The target was a toxin from Novosphingobium, possibly a single domain of it.

Target sequence: MRVLEFSRAAVADLARIWRYSSANWGAQQADCYARELRYACRQLADGRKIGRMTIAQDGMFKLRSGAHMIYYRMTTKQVTVIRVLHAKQDVDRHL

Starting nanobody (VHH), numbered sequentially along the chain like the target: QVQLQESGGGLVQPGGSLRLSCAASGTIDALNYAGWYRQAPGKERELVASILLFVLTEYAESVEGRFTISRDNVKNTLYLQMNSLKPEDTAMYYCRDRLSKSWGQGTQVTVSS

This is the structural model for those sequences.
């Protein structure tokens, strides 16, 4: 079981997602969605889910959760969430 | 640079309650990703409770249901409400800003009859 950590950029991404969600669907829905994103991150750390390796950087993985893509690095002891970006941005990057 | 100052520790009987506070200064995003850690005599420092933003909390299994982490965004202060305290909760408790990796100086909690 790995420790779950978040980078400064990932925390900023989650804050932006929360603010956007709150403005569009209210605070309760924003809280629920943020909890789902964090739960997906926990599942990565626990080994219950495994993302795909990205082409962009060695050791970088991604996992889809809702409308967003979780980008993370993994060691034997730790999962570090690097970014949480909208899934449409990731599709555009591949095209 | 984030500066952290804990308070609220003390001596309490088993079953009692304490509320720890951690005042932060330095940056506007201080304590957006934060936690309370503890170190008992002869043990390594361990994460007790974590908060991401003001809503995403996690707890060590040993304290779940008894401890509550919270954050006051206006005061930029992190709290740990500790209920149903047990002798094994005796430790030095530290506040940490996990983004800057800054530590407070700690506050002692002693649970003894």
């Amino acid at each position: 079981m790995r420790v779950l950590e978040f980078s400064r950029a990932a925390v900023a991404d989650l804050a932006r997602i929360w603010r956007y969600s709150s403005a569009n669907w209210g605070a309760q829905q924003a809280d629920c969605y943020a909890r789902e994103l964090r739960y997906a991150c926990r599942q990565l750390a626990d080994g219950r889910k495994i993302g795909r390796m990205t082409i962009a950087q060695d050791g970088m993985f991604k996992l889809r959760s809702g409308a967003h893509m979780i980008y993370y690095r993994m060691t034997t002891k730790q999962v570090t969430v690097i970014r949480v970006l909208h899934a449409k941005q990731d599709v555009d990057r591949h095209l | 640079q984030v500066q952290l100052q804990e308070s609220g520790g003390g001596l309490v009987q088993p079953g009692g309650s304490l509320r720890l506070s951690c005042a932060a200064s330095g940056t506007i995003d201080a304590l957006n990703y934060a936690g309370w850690y503890r170190q008992a005599p002869g043990k390594e420092r361990e994460l007790v409770a974590s908060i991401l933003l003001f809503v995403l909390t996690e707890y060590a299994e040993s304290v779940e249901g008894r401890f509550t982490i919270s954050r006051d965004n206006v005061k930029n202060t992190l709290y740990l409400q500790m209920n149903s305290l047990k002798p094994e909760d005796t430790a030095m408790y530290y506040c940490r800003d996990r983004l800057s990796k800054s530590w407070g100086q700690g506050t002692q909690v002693t649970v003894s009859s």

All structures were modeled, and every effect on binding described here is a prediction drawn from those models rather than a measurement.

The substitution I28→D, in CDR1 of the nanobody, left predicted affinity essentially unchanged. Neither the isoleucine nor the aspartate made lasting contact with the target, so exchanging a hydrophobic side chain for a charged one apparently had little bearing on the interface. The starting design remained the parent sequence.

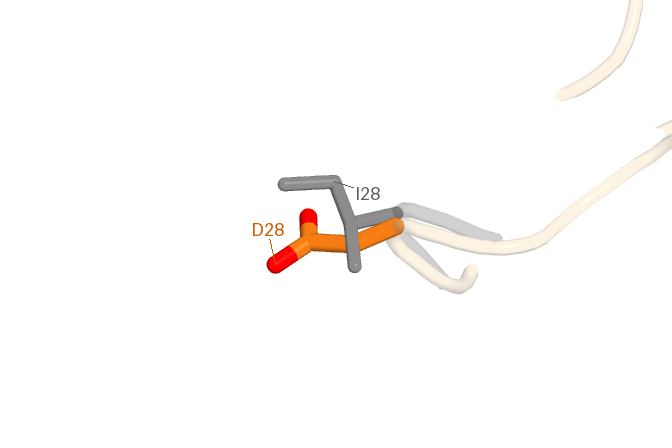
Close-up of I28→D, with no target residue near enough to be drawn; in the close-ups, the old side chain is gray, the new one orange and target residues blue. The close-ups each come from a single predicted structure, whose polar contacts are dashed; only those that persist from model to model count as bonds in the text.

For E58→Y, in CDR2, predicted affinity fell sharply. The glutamate had rested against target R38 and formed salt bridges with both R38 and R42, whereas the tyrosine only grazed these arginines. An aromatic ring can stack with arginine, but here it seemed a poor replacement for a negative charge. The substitution was discarded.

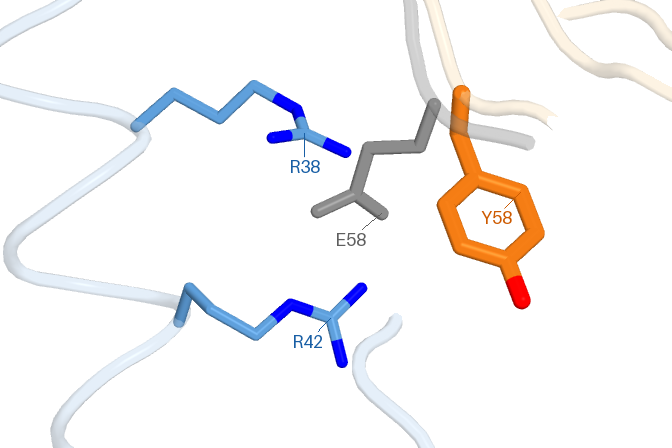
Close-up of E58→Y with target R38 and R42.

D29→Y, in CDR1, was computed to be neutral. The aspartate had formed a salt bridge with target R8, and the tyrosine found no stable partner in its place. That this loss carried no evident cost suggested that the ion pair contributed little, perhaps because surrounding water weakened it. The parent sequence kept D29.

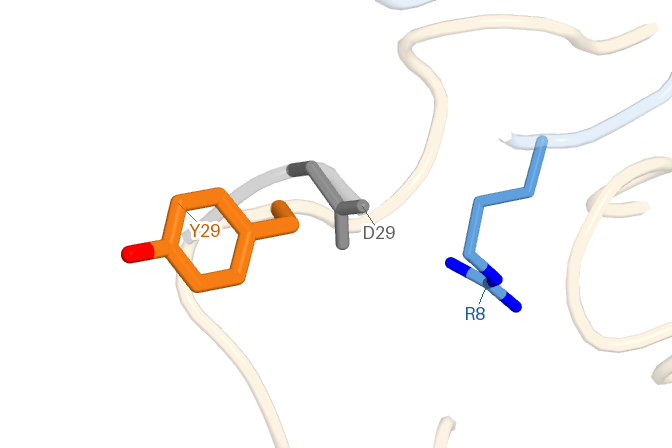
Close-up of D29→Y with target R8.

The CDR2 substitution L52→K was predicted to diminish binding greatly. Leucine had sat against target F6 and V11, a hydrophobic patch well matched to its nonpolar side chain. The lysine mutant could not be placed reliably on the target, so its contacts were unknown. A likely explanation was the cost of stripping water from a charged amine and setting it against a nonpolar surface. L52 was retained.

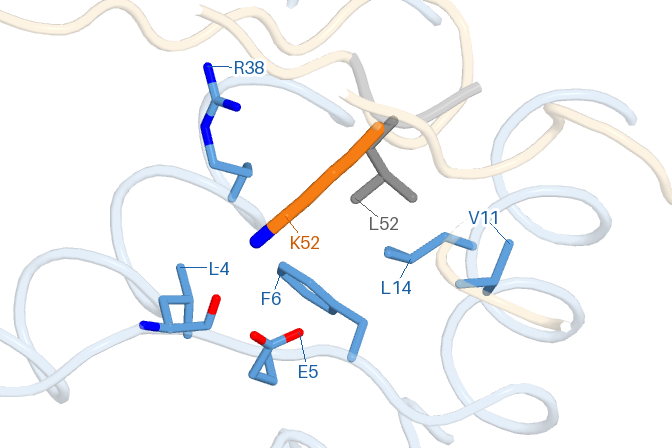
Close-up of L52→K, superimposed on the pose of the parent sequence, with target L4, E5, F6, V11, L14 and R38.

Predicted affinity was much lower with L99→W, in CDR3. The leucine had fitted against target R8 and V11, while the tryptophan mutant yielded no trustworthy binding arrangement. Both side chains are hydrophobic, which pointed to size or shape as the difficulty: the broad, rigid indole ring may not have fitted the space that leucine occupied. The mutant was set aside.

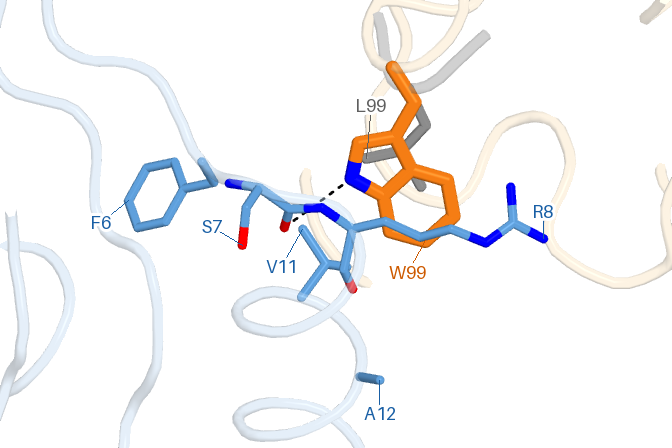
Close-up of L99→W with target F6, S7, R8, V11 and A12.

L56→R, in CDR2, was expected to reduce affinity severely. L56 had lain along a target helix, touching A34, R35 and R38, while its backbone formed a hydrogen bond with R38. With arginine, the placement of the nanobody became uncertain. Leucine can nestle against the aliphatic stems of arginine side chains, whereas another positive charge would probably be repelled by their tips. The parent sequence was unchanged.

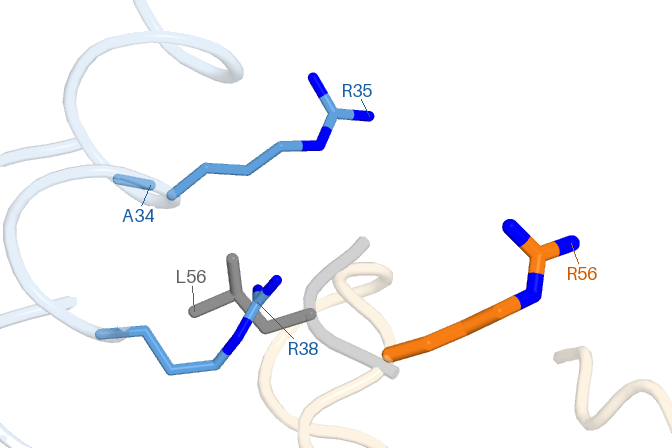
Close-up of L56→R with target A34, R35 and R38.

The mutant E58→L was computed to be highly unfavorable. No dependable model of the complex emerged, but leucine could not have reproduced the salt bridges from E58 to target R38 and R42. Together with the tyrosine result, this suggested that the site needed the carboxylate, and that neither an aliphatic nor an aromatic surface could stand in for it. E58 stayed in place.

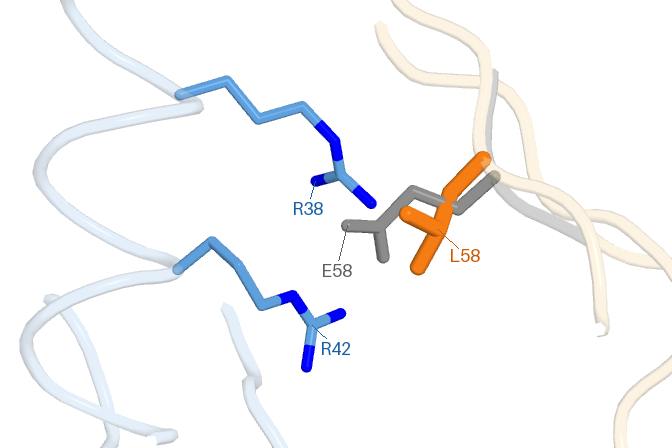
Close-up of E58→L with target R38 and R42.

With F54→T, in CDR2, predicted affinity rose. The phenylalanine had leaned on target W18, and the smaller threonine made no persistent contact of its own. Elsewhere in the loop, binder L52 gained a contact with target L14. One possible reading was that the bulky ring, despite touching the target, had kept the loop from settling comfortably. This mutant became the parent sequence.

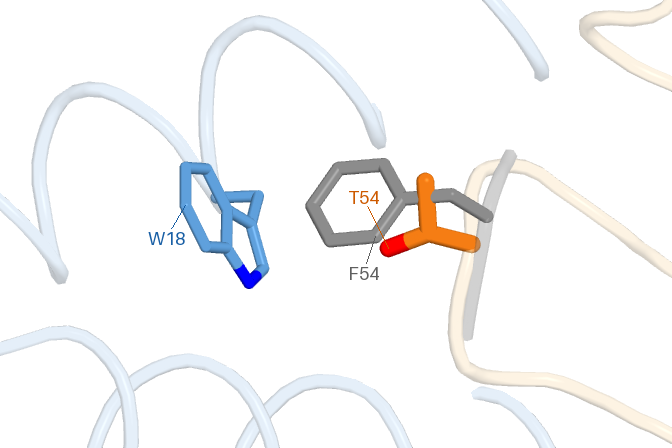
Close-up of F54→T with target W18.

L99→P was predicted to diminish binding, though less than tryptophan had at this position. Proline preserved the contact with target R8 but lost the one that leucine had made with V11. Its compact ring probably could not reach as much of the hydrophobic surface, and it may also have constrained the CDR3 backbone. The substitution was not carried forward.

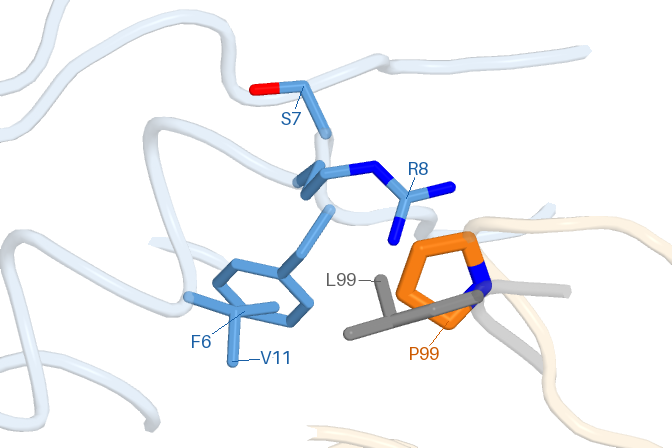
Close-up of L99→P with target F6, S7, R8 and V11.

Predicted affinity held steady with N32→S, in CDR1. The asparagine had only brushed target V11, and the shorter serine made no sustained contact. A marginal touch between a polar side chain and a nonpolar one would be expected to offer little, consistent with its loss going unnoticed. The parent sequence kept N32.

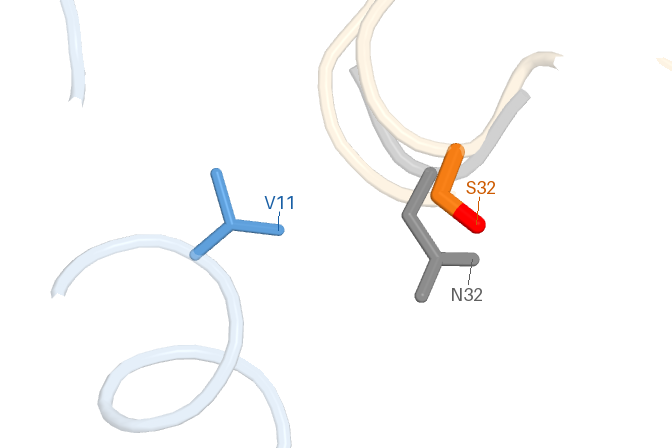
Close-up of N32→S with target V11.

V55→F, in CDR2, was expected to enhance affinity. Valine had touched only target D31, whereas phenylalanine spread across W18, D31, A34 and R35, and its backbone formed a hydrogen bond with R35. The contact between binder L52 and target L14 disappeared. The larger ring probably helped by covering more nonpolar surface on the target helices, and it restored the aromatic contact with W18 that had earlier come from position 54. The substitution joined F54→T in the new parent sequence.

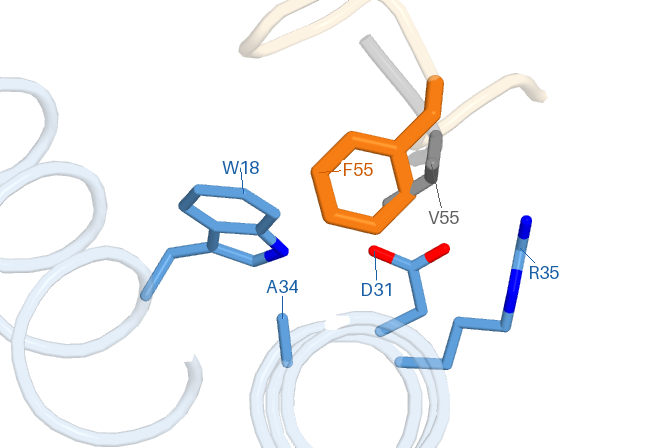
Close-up of V55→F with target W18, D31, A34 and R35.

L99→V was computed to be neither favorable nor unfavorable. Like leucine, valine rested against both target R8 and V11, although the backbone hydrogen bond from binder F55 to target R35 was lost. Set beside the proline and tryptophan mutants, this suggested that position 99 suited a branched aliphatic side chain of moderate size, able to reach V11 without crowding the site. L99 was kept.

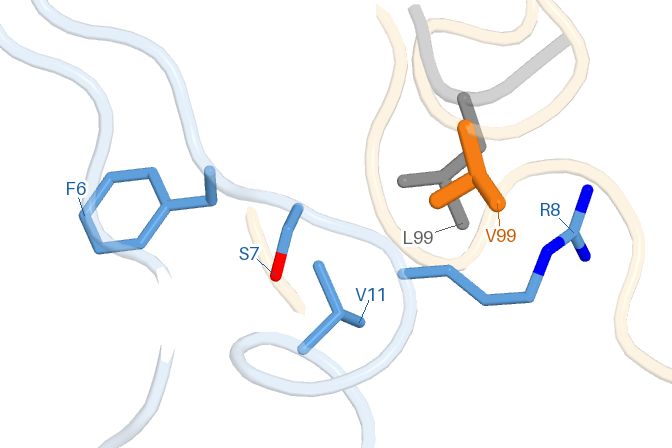
Close-up of L99→V with target F6, S7, R8 and V11.

For N32→L, predicted affinity was about the same as that of the parent sequence. In this background the asparagine had no regular contact with the target, and leucine established none either. Added hydrophobicity presumably brought no benefit because the side chain had no target surface to cover. The substitution was not adopted.

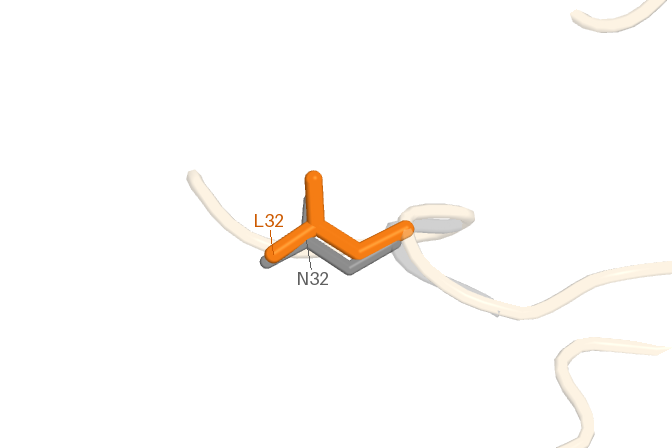
Close-up of N32→L, with no target residue near enough to be drawn.

I28→D, now introduced into the F54→T/V55→F background, again had no appreciable effect on predicted affinity. Both the old and the new side chain stayed clear of the target, so the CDR2 substitutions had evidently not drawn this part of CDR1 into the interface. I28 was retained.

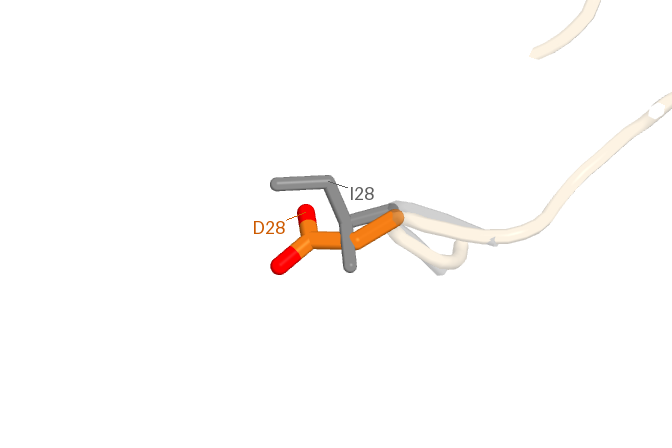
Close-up of I28→D, with no target residue within drawing range.

N32→R was expected to leave affinity much as it was. Where asparagine had made no lasting contact, the longer arginine just reached target V11, A12 and A15. These small nonpolar residues offered no complementary charge, and the glancing contacts apparently added little. Serine, leucine and arginine had thus all been tolerated at position 32, and the parent sequence stayed the same.

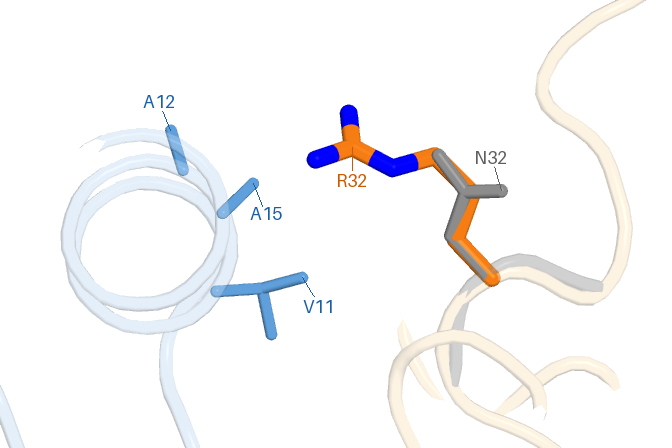
Close-up of N32→R with target V11, A12 and A15.

T54→G was predicted to boost binding. Neither threonine nor glycine engaged the target consistently, and the backbone hydrogen bond between binder F55 and target R35 was lost, so the contacts did not explain the gain. Glycine permits backbone angles that are strained for other residues and may have let CDR2 turn more easily. This would fit the preference for less bulk at each step from phenylalanine to threonine to glycine, but it remained an inference. The mutant became the parent sequence.

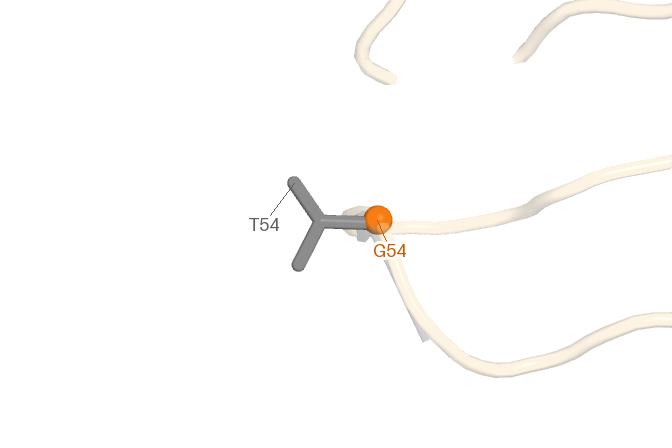
Close-up of T54→G, with no target residue near enough to be drawn.

Predicted affinity fell steeply with E58→K. The glutamate had still been paired with target R38 and R42, and the lysine mutant had no well-defined position on the target. Reversing the charge presumably turned attraction to these arginines into repulsion. As with tyrosine and leucine, the result pointed to a need for negative charge at this position, and the substitution was rejected.

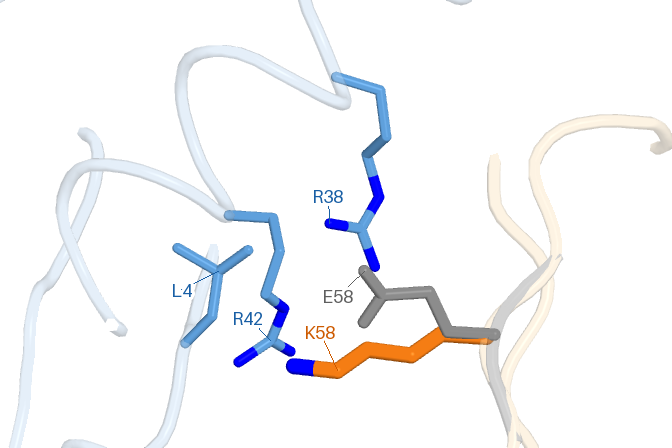
Close-up of E58→K, superimposed on the pose of the parent sequence, with target L4, R38 and R42.

The best design overall differed from the start by F54→G/V55→F. Its predicted affinity was much higher than that of the starting nanobody, and its interface was modeled with confidence.

Final sequence: QVQLQESGGGLVQPGGSLRLSCAASGTIDALNYAGWYRQAPGKERELVASILLGFLTEYAESVEGRFTISRDNVKNTLYLQMNSLKPEDTAMYYCRDRLSKSWGQGTQVTVSS

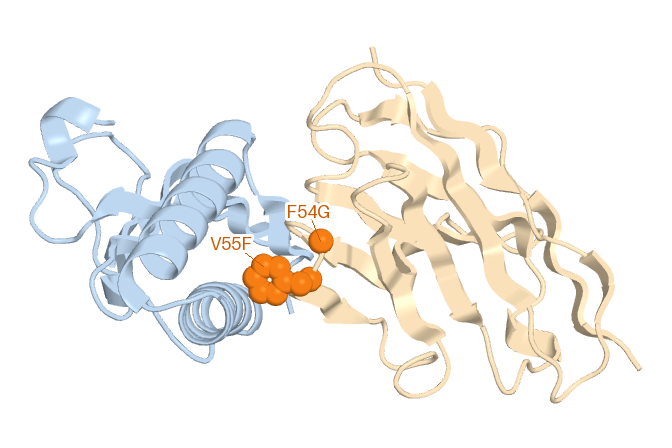
The whole final complex, with the target in pale blue, the nanobody in pale orange and the side chains that differ from the start as orange spheres.

Taken together, the predictions favored a binder that covered the target's nonpolar surface with well-fitted hydrophobic side chains and met its R38 and R42 with an acid. CDR2 carried much of this interface. The models preferred leucine at binder position 52, against target F6 and V11, and at position 56, against A34, R35 and R38. They favored phenylalanine at 55, spanning target W18, D31, A34 and R35, with glycine beside it at 54, and glutamate over every alternative tried at 58. In CDR3, either leucine or valine at 99 suited target R8 and V11.

Other binder residues contacted the target in the final model but were never varied, so their importance was untested. L53 lay against target L14 and A15. Y33 touched target F6 and V11 and formed hydrogen bonds with E5 and the backbone of F6, while R98 formed a salt bridge with target E5 and a hydrogen bond with the backbone of L4. Binder positions 28, 29 and 32 tolerated the substitutions tried, even at the expense of the salt bridge from D29 to target R8.

The predictions argued against positive charge at binder positions 52, 56 and 58, loss of the carboxylate at 58, a bulky side chain at 54, and tryptophan or proline at 99.